A nanobody against a bacterial glutaredoxin domain-containing protein

How does a binder grip a surface crowded with arginines? Each offers a positive tip that can pair with an acid, but also a flat face and a hydrocarbon stem that can lie against nonpolar groups. This site, on a bacterial glutaredoxin domain-containing protein, has an arginine-rich stretch beside a more hydrophobic patch. Every structure and outcome here is computed, not measured, with effects judged by comparing how predicted interfaces score.

The target sequence is: MSTEQFPHRIVILPARRCRRSRKIMQYLDERGIPYTRIPLETDEGVAIAQRYNMRASPGILVDGVSHNPFEILDPDRCRVDEEKARALFGPHRGQ

The starting nanobody is: DVQLVESGGGLVQPGGSLRLSCAASESSFSYDTYAWYRQGPGEQRELVAVIDIFGFTTYADSVKGRFTISRDNAKNMVYLLMSNLRPEDTAVYYCNREDGEPWGQGTQVTVSS

Modelled complex:
Amino acid sequence: MSTEQFPHRIVILPARRCRRSRKIMQYLDERGIPYTRIPLETDEGVAIAQRYNMRASPGILVDGVSHNPFEILDPDRCRVDEEKARALFGPHRGQ
Amino acid sequence: DVQLVESGGGLVQPGGSLRLSCAASESSFSYDTYAWYRQGPGEQRELVAVIDIFGFTTYADSVKGRFTISRDNAKNMVYLLMSNLRPEDTAVYYCNREDGEPWGQGTQVTVSS
């Protein structure tokens, strides 16, 4: 179970033709926040989604913890809420 | 890819119901996110409902509680069940992958007494 090691603490599992997936990756890209991309249409993506019981696209892992994309989307569901996204994706070491 | 084919539209009275169908022929159907859109007379095309690969759904505020999107991966079909229809629901309805193109012909829904 602990052999899943990703190059980055943030892992995004995008779905094809999914606006939520695109918007969340765009948020990370625009801010230079590194993440690992593992598409849900791949065998690896499916395996991870099943292991973490993901129920909406995109899948999101932060420090090995699965998060529902709607934790960081505002009420229109296609717009990233800056404060919630910063809290989720930002550093949280004792800095 | 060939365009998605919409059907099931028609003339219906206010308060009525219709079920729209969307047929896809792609073997990768189960991996795509699908949506219904609509375009009223003189209006921009607007997103109505979305269904992702897990079956999770979202809706425009104007149709919440009245419309239900669903999918059948075995038949490569997407549906839109419309209930309690109102004159303002009159539009051409389109099915597509979310953010996809090209657009099909659509299916006309007219709500009028």

Numbering runs sequentially along each chain, without an antibody scheme. At the start, the binder's CDR1 loop meets target R16, R17, C18 and E41, CDR2 covers the patch around target L40, A56 and F70, and CDR3 meets target R17, R19 and R22. Replacements are always in the binder. Each variant is built on and compared with the reference, the best design so far, which is initially the starting nanobody.

Q: Y31 in CDR1 rests against target E41, and F54 in CDR2 sits among target L40, A49 and R55 to S57. What does Y31L/F54L do?

A: It scores far below the reference, and no reliable pose is predicted. Leucine stays hydrophobic but lacks a ring's broad face, which may matter at either position.

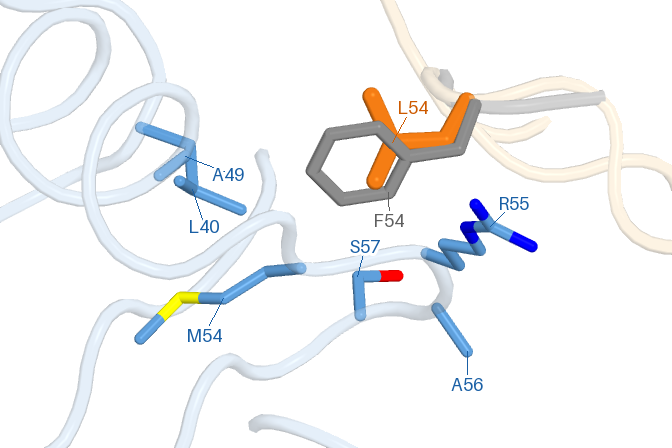
F54L is shown by target L40, A49 and M54 to S57, with the old side chain gray, the new one orange and target residues blue. Only one of the repeated predictions is pictured each time, with dashes for its possible hydrogen bonds; some don't hold up in repeat predictions, and the text doesn't count them.

Q: D99 in CDR3 forms a salt bridge with target R22. What happens with the uncharged ring of D99F?

A: Predicted binding is improved, and this becomes the reference. F99 lies against target R17, C18, R19 and R22, and its backbone hydrogen-bonds to R17. A ring spread across the arginines seems to be worth more here than the ion pair it displaces.

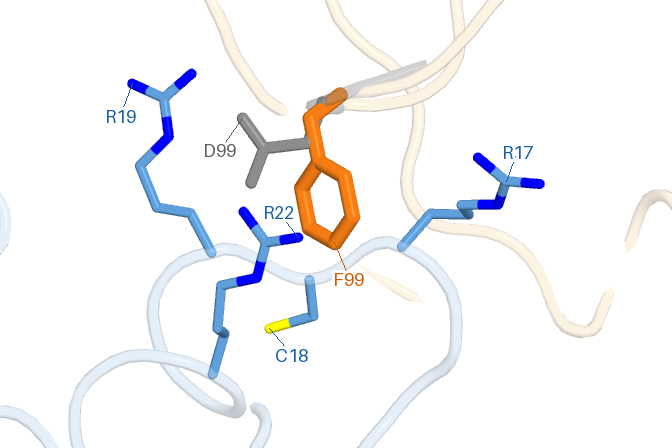
D99F is shown with target R17, C18, R19 and R22.

Q: Y31 touches target E41, T33 hydrogen-bonds to the target's R16 backbone and touches C18, and F99 lies among the arginines. How does Y31L/T33S/F99D fare?

A: Predicted binding is greatly reduced, with no dependable placement. The starting design docked with D99, so that reversal is unlikely to be the whole cause. The smaller side chains in CDR1 probably contribute.

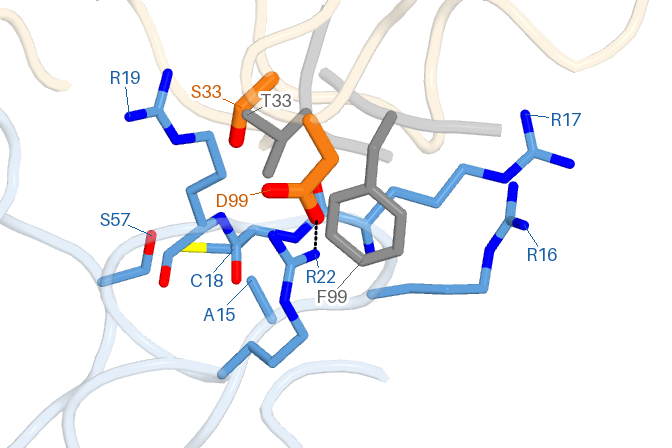
F99D and T33S appear with target A15 to R19, R22 and S57.

Q: T33 holds the target's R16 backbone, and E98 in CDR3 leans on target R19 and hydrogen-bonds to its backbone. What comes of T33D/E98A?

A: The variant scores far below the reference and finds no convincing pose. Alanine cannot make a side-chain hydrogen bond, and aspartate may sit poorly beside backbone oxygens. Either could be responsible.

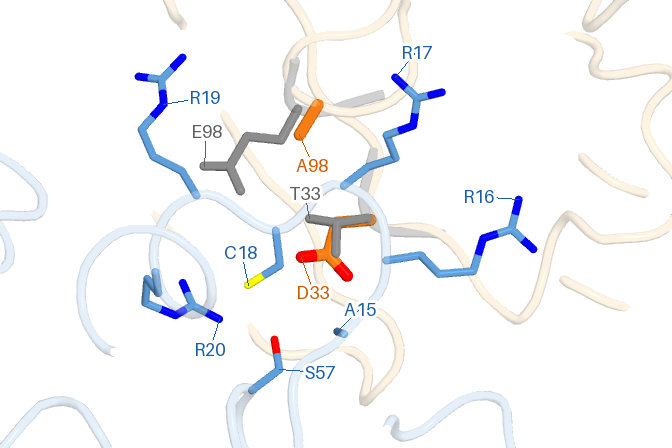
T33D and E98A appear with target A15 to R20 and S57.

Q: F54 fills the patch by target L40 and M54, F56 in CDR2 touches target A56 and F70, and R97 in CDR3 lies against target R17, close to R16. What about F54L/F56W/R97D?

A: Predicted binding is sharply reduced, and the docking is uncertain. Removing a repulsion between like charges looks helpful on paper, but any benefit may be outweighed by resizing the CDR2 side chains or losing the packing of R97.

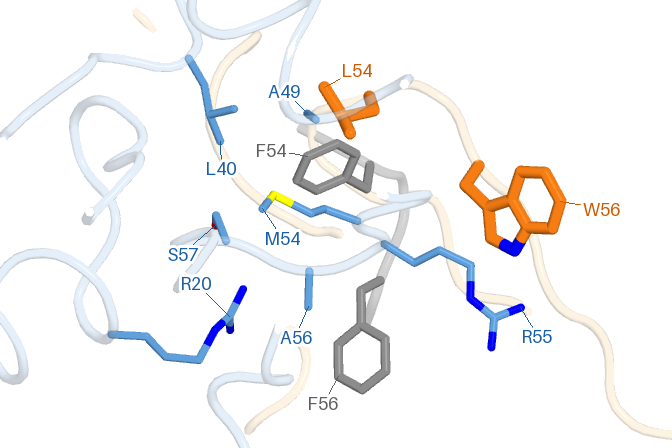
F54L and F56W are drawn with target R20, L40, A49 and M54 to S57.

Q: Y31 lies against the acidic target residue E41. What does the positive charge of Y31K bring?

A: This scores below the reference. K31 still touches E41 but forms no salt bridge. Binder T33 loses its backbone-to-backbone bond with target R16 and its contact with C18, bonding to the R17 backbone instead, while binder E98 shifts its packing from target R19 to R17. The tyrosine may help hold CDR1 in register.

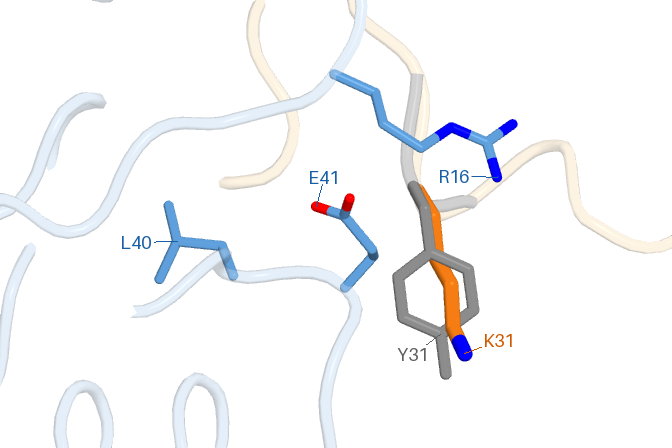
Y31K is drawn with target R16, L40 and E41.

Q: I53 in CDR2 touches target L40, F99 covers target R17 to R19 and R22, and E101 in CDR3 grazes R17. Where does I53K/F99N/E101R land?

A: It lands far below the reference, without a trustworthy pose. The likely costs are lost nonpolar surface and added positive charge facing an already positive site, though they cannot be separated.

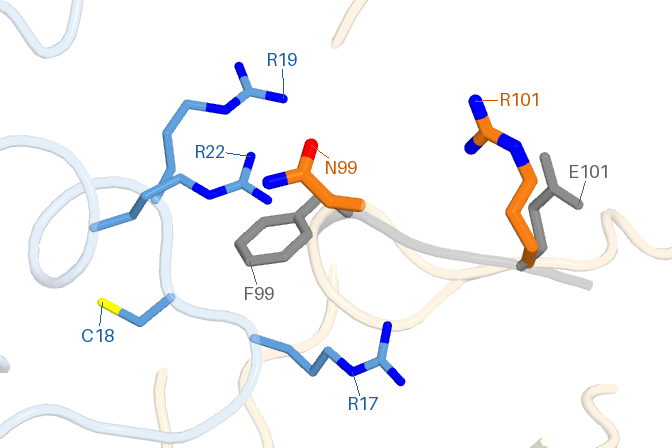
F99N and E101R are shown beside target R17, C18, R19 and R22.

Q: Y31 is again the residue against target E41. How does the small, neutral amide of Y31N compare?

A: Predicted binding is greatly reduced. N31 keeps touching E41, and binder I53 gains contact with target A15, but T33 slips as it does with lysine, trading its backbone pairing with R16 and its C18 contact for a bond to the R17 backbone. This again suggests that the ring supports the loop, although the contacts do not explain why asparagine costs more than lysine.

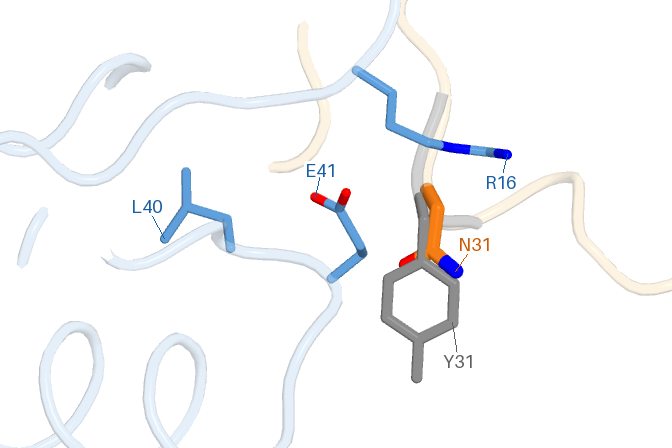
Y31N is shown beside target R16, L40 and E41.

Q: E98 lies on target R19 and hydrogen-bonds to its backbone. What does a ring do here, in E98Y?

A: It scores far below the reference, and the binder has no settled placement. Glutamate probably suits this spot because a slim, negative side chain can reach the backbone between arginines. What helps at position 99 does not transfer next door.

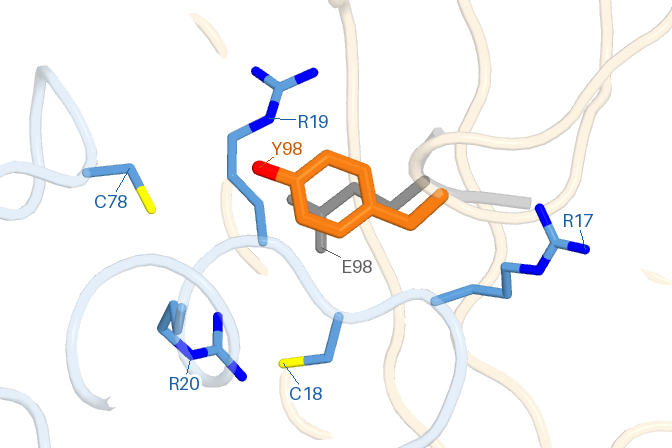
E98Y appears with target R17 to R20 and C78.

Q: Y31 meets target E41, T33 meets target R16 and C18, and F54 nestles by target L40 and M54 to S57. What follows from Y31L/T33N/F54R?

A: Predicted binding is much reduced, and no credible pose emerges. Arginine brings a charge into a largely nonpolar patch near target R55, a plausible penalty, but the CDR1 replacements may do harm too.

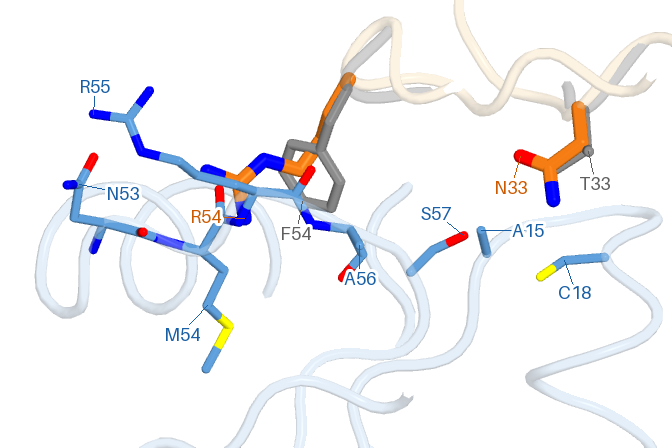
F54R and T33N appear with target A15, C18 and N53 to S57.

Q: S28 in CDR1 hydrogen-bonds to target R16, F99 lies across target R17 to R19 and R22, and G100 in CDR3 brushes R17. How does S28D/F99Y/G100S score?

A: It falls far below the reference. The binder shifts, and none of the new residues keeps a steady hold on the target. Binder Y31 picks up target L40, while T33 loses its bonds to the R16 backbone. The added hydroxyl at 99 or the loss of glycine's flexibility might disturb CDR3, but neither is tested alone.

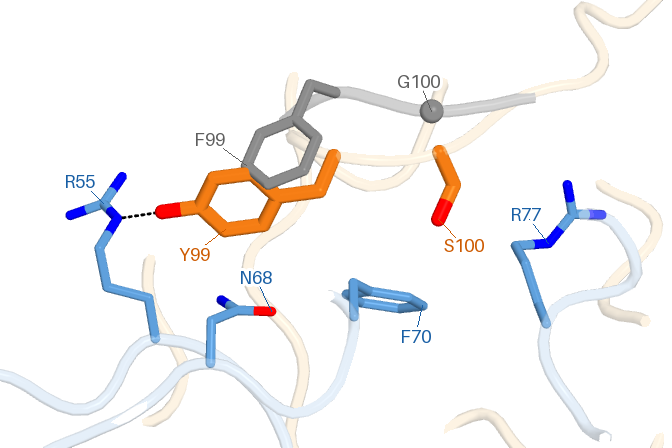
F99Y and G100S are drawn with target R55, N68, F70 and R77.

Q: F56 rests against target A56 and F70. What is the effect of the branched hydrocarbon in F56I?

A: Predicted binding is greatly reduced, leaving no reliable pose. As the only replacement, it suggests that hydrophobicity is not enough at 56. A flat ring probably fits against target F70 in a way isoleucine cannot.

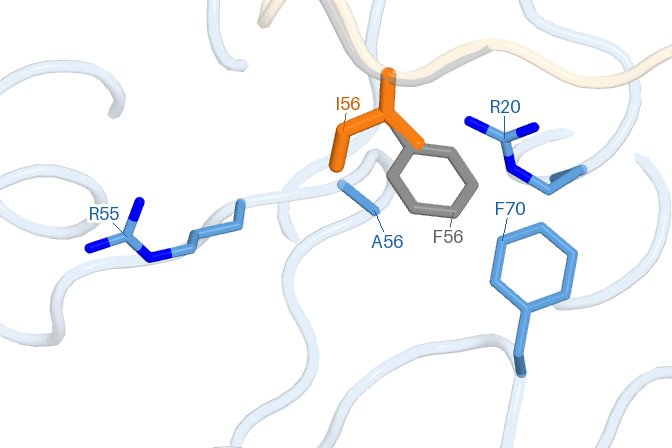
F56I is drawn with target R20, R55, A56 and F70.

Q: Y31 contacts target E41, T33 the target's R16 backbone and C18, and F54 the patch around target L40. What does Y31N/T33A/F54L give?

A: It scores far below the reference, with the docking unresolved. Y31N is already very costly alone, so this says little about the loss of the threonine hydroxyl or the ring at 54.

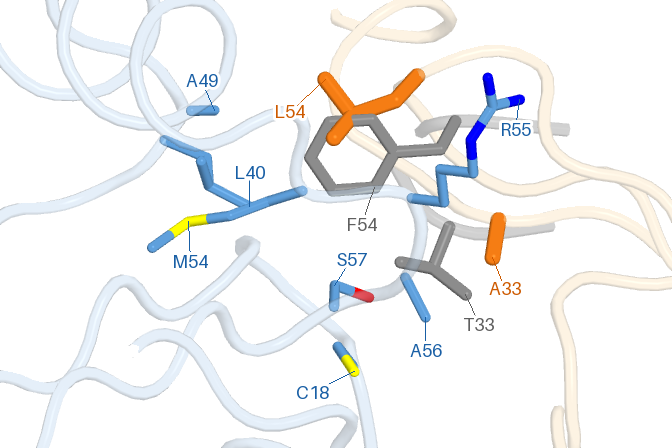
F54L and T33A are shown with target C18, L40, A49 and M54 to S57.

Q: D32 in CDR1 forms a salt bridge with target R16, F56 touches target A56 and F70, and T58 in CDR2 also touches F70. How does D32L/F56L/T58S turn out?

A: Predicted binding is heavily reduced, and no pose is well supported. Losing the ring at 56 is a reasonable suspect given the isoleucine result, though an ion pair and a methyl group disappear with it.

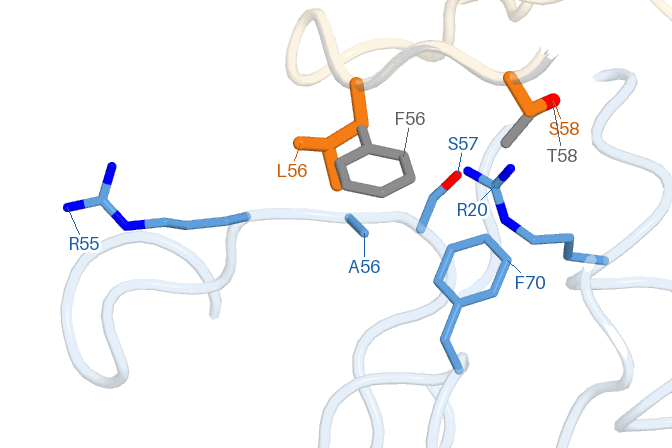
F56L and T58S are shown with target R20, R55 to S57 and F70.

Q: S28 hydrogen-bonds to target R16, and F56 lies against target A56 and F70. What happens with S28D/F56Y?

A: The variant scores above the reference and takes its place. D28 forms a salt bridge with R16, Y56 keeps the phenylalanine's contacts, and binder I53 now reaches target A15. The new ion pair may help, but the credit cannot be divided. S28D also belonged to the variant that shifted, so its value may depend on the rest of the binder holding position.

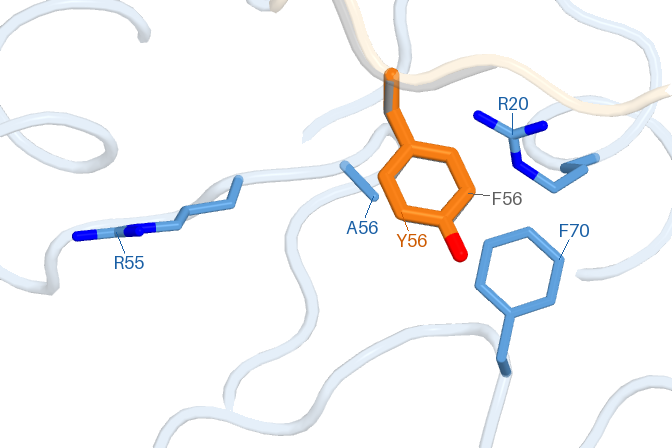
F56Y appears with target R20, R55, A56 and F70.

Q: D32 pairs with target R16, T58 touches target F70, and F99 lies on target R17, C18, R19 and R22. What does D32N/T58V/F99W do?

A: Predicted binding is improved, and all three replacements enter the reference. N32 gives up the salt bridge and only skims R16 and R17, V58 touches F70 and R77, and W99 lies on R17, R19 and R22 with a backbone hydrogen bond to R17. Contact with C18 at 99 is lost, as is that of I53 with A15. Possibly the larger ring and the less polar valine pack better while D28 satisfies R16, but no replacement is isolated.

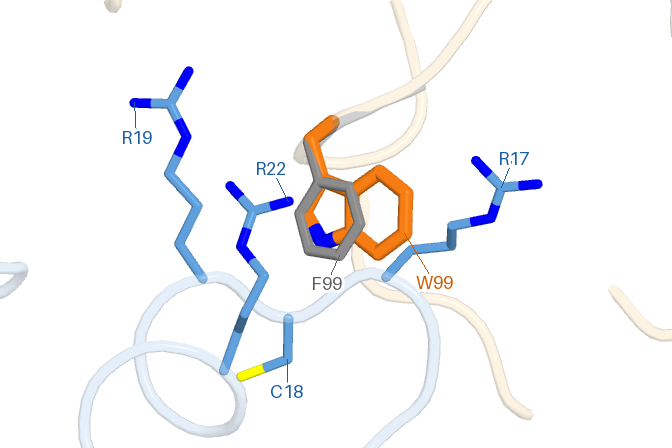
F99W appears with target R17, C18, R19 and R22.

Q: G100 makes only glancing contact with target R17. What does an acid do there, in G100D?

A: It scores far below the reference. D100 does form a salt bridge with R17, but binder W99 loses its backbone hydrogen bond to that residue. Glycine may permit a loop shape that matters more than the added ion pair.

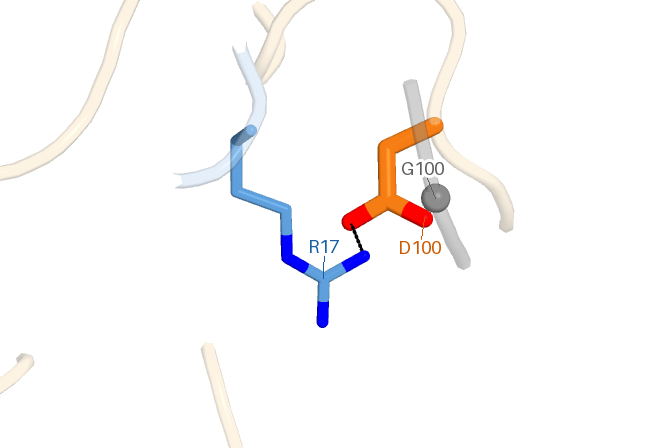
G100D is drawn with target R17.

Q: Y31 touches target E41, D52 in CDR2 pairs with target R20 and hydrogen-bonds to S57, and E98 binds the target's R19 backbone. What comes of Y31R/D52P/E98F?

A: Predicted binding is greatly reduced, with no dependable pose. Proline cannot reproduce the polar bonds of D52, and the other replacements resemble Y31K and E98Y, each harmful alone, so several causes are likely.

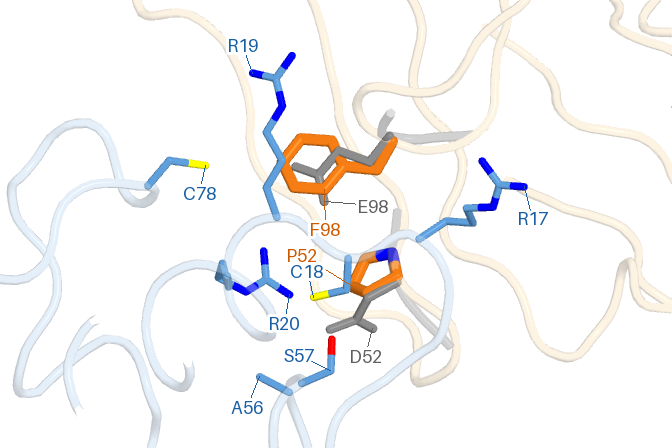
E98F and D52P are drawn with target R17 to R20, A56, S57 and C78.

The best design carries S28D/D32N/F56Y/T58V/D99W. It scores far above the start, and its interface is predicted with confidence.

Its sequence is: DVQLVESGGGLVQPGGSLRLSCAASESDFSYNTYAWYRQGPGEQRELVAVIDIFGYTVYADSVKGRFTISRDNAKNMVYLLMSNLRPEDTAVYYCNREWGEPWGQGTQVTVSS

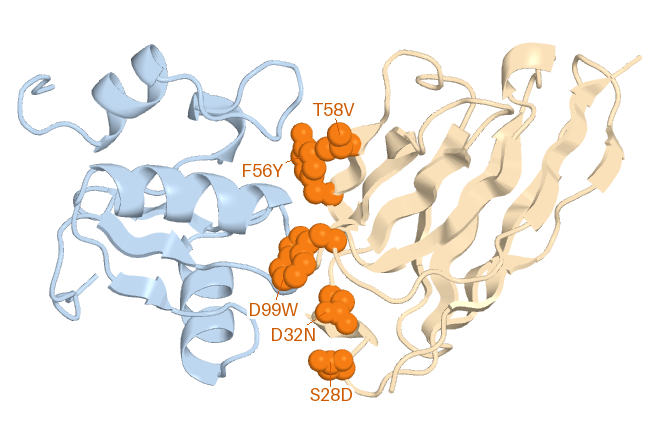
The whole final complex is shown, with the target pale blue, the binder pale orange and side chains that differ from the start as orange spheres.

What does this target want from a binder? Against its arginines, the predictions favor a mixture of rings and well-placed acids: tryptophan or phenylalanine at binder position 99 across target R17, R19 and R22, glutamate at 98 reaching the R19 backbone, and aspartates at 28 and 52 facing R16 and R20. Tyrosine at 31 is favored against target E41, apparently helping T33 stay paired with the R16 backbone. On the hydrophobic patch, the favored design has I53 and F54 by target L40, and tyrosine at 56 and valine at 58 against target F70.

The evidence is firmest for positions 31, 56, 98, 99 and 100, where single replacements were made. Positions 28, 32, 33, 52, 53, 54 and 58 changed only in combination. The predictions argue against lysine or asparagine at 31, an aliphatic side chain at 56, a ring at 98, and giving up glycine at 100. Above all, they discourage gaining a salt bridge at the expense of a backbone hydrogen bond that may hold a loop in place.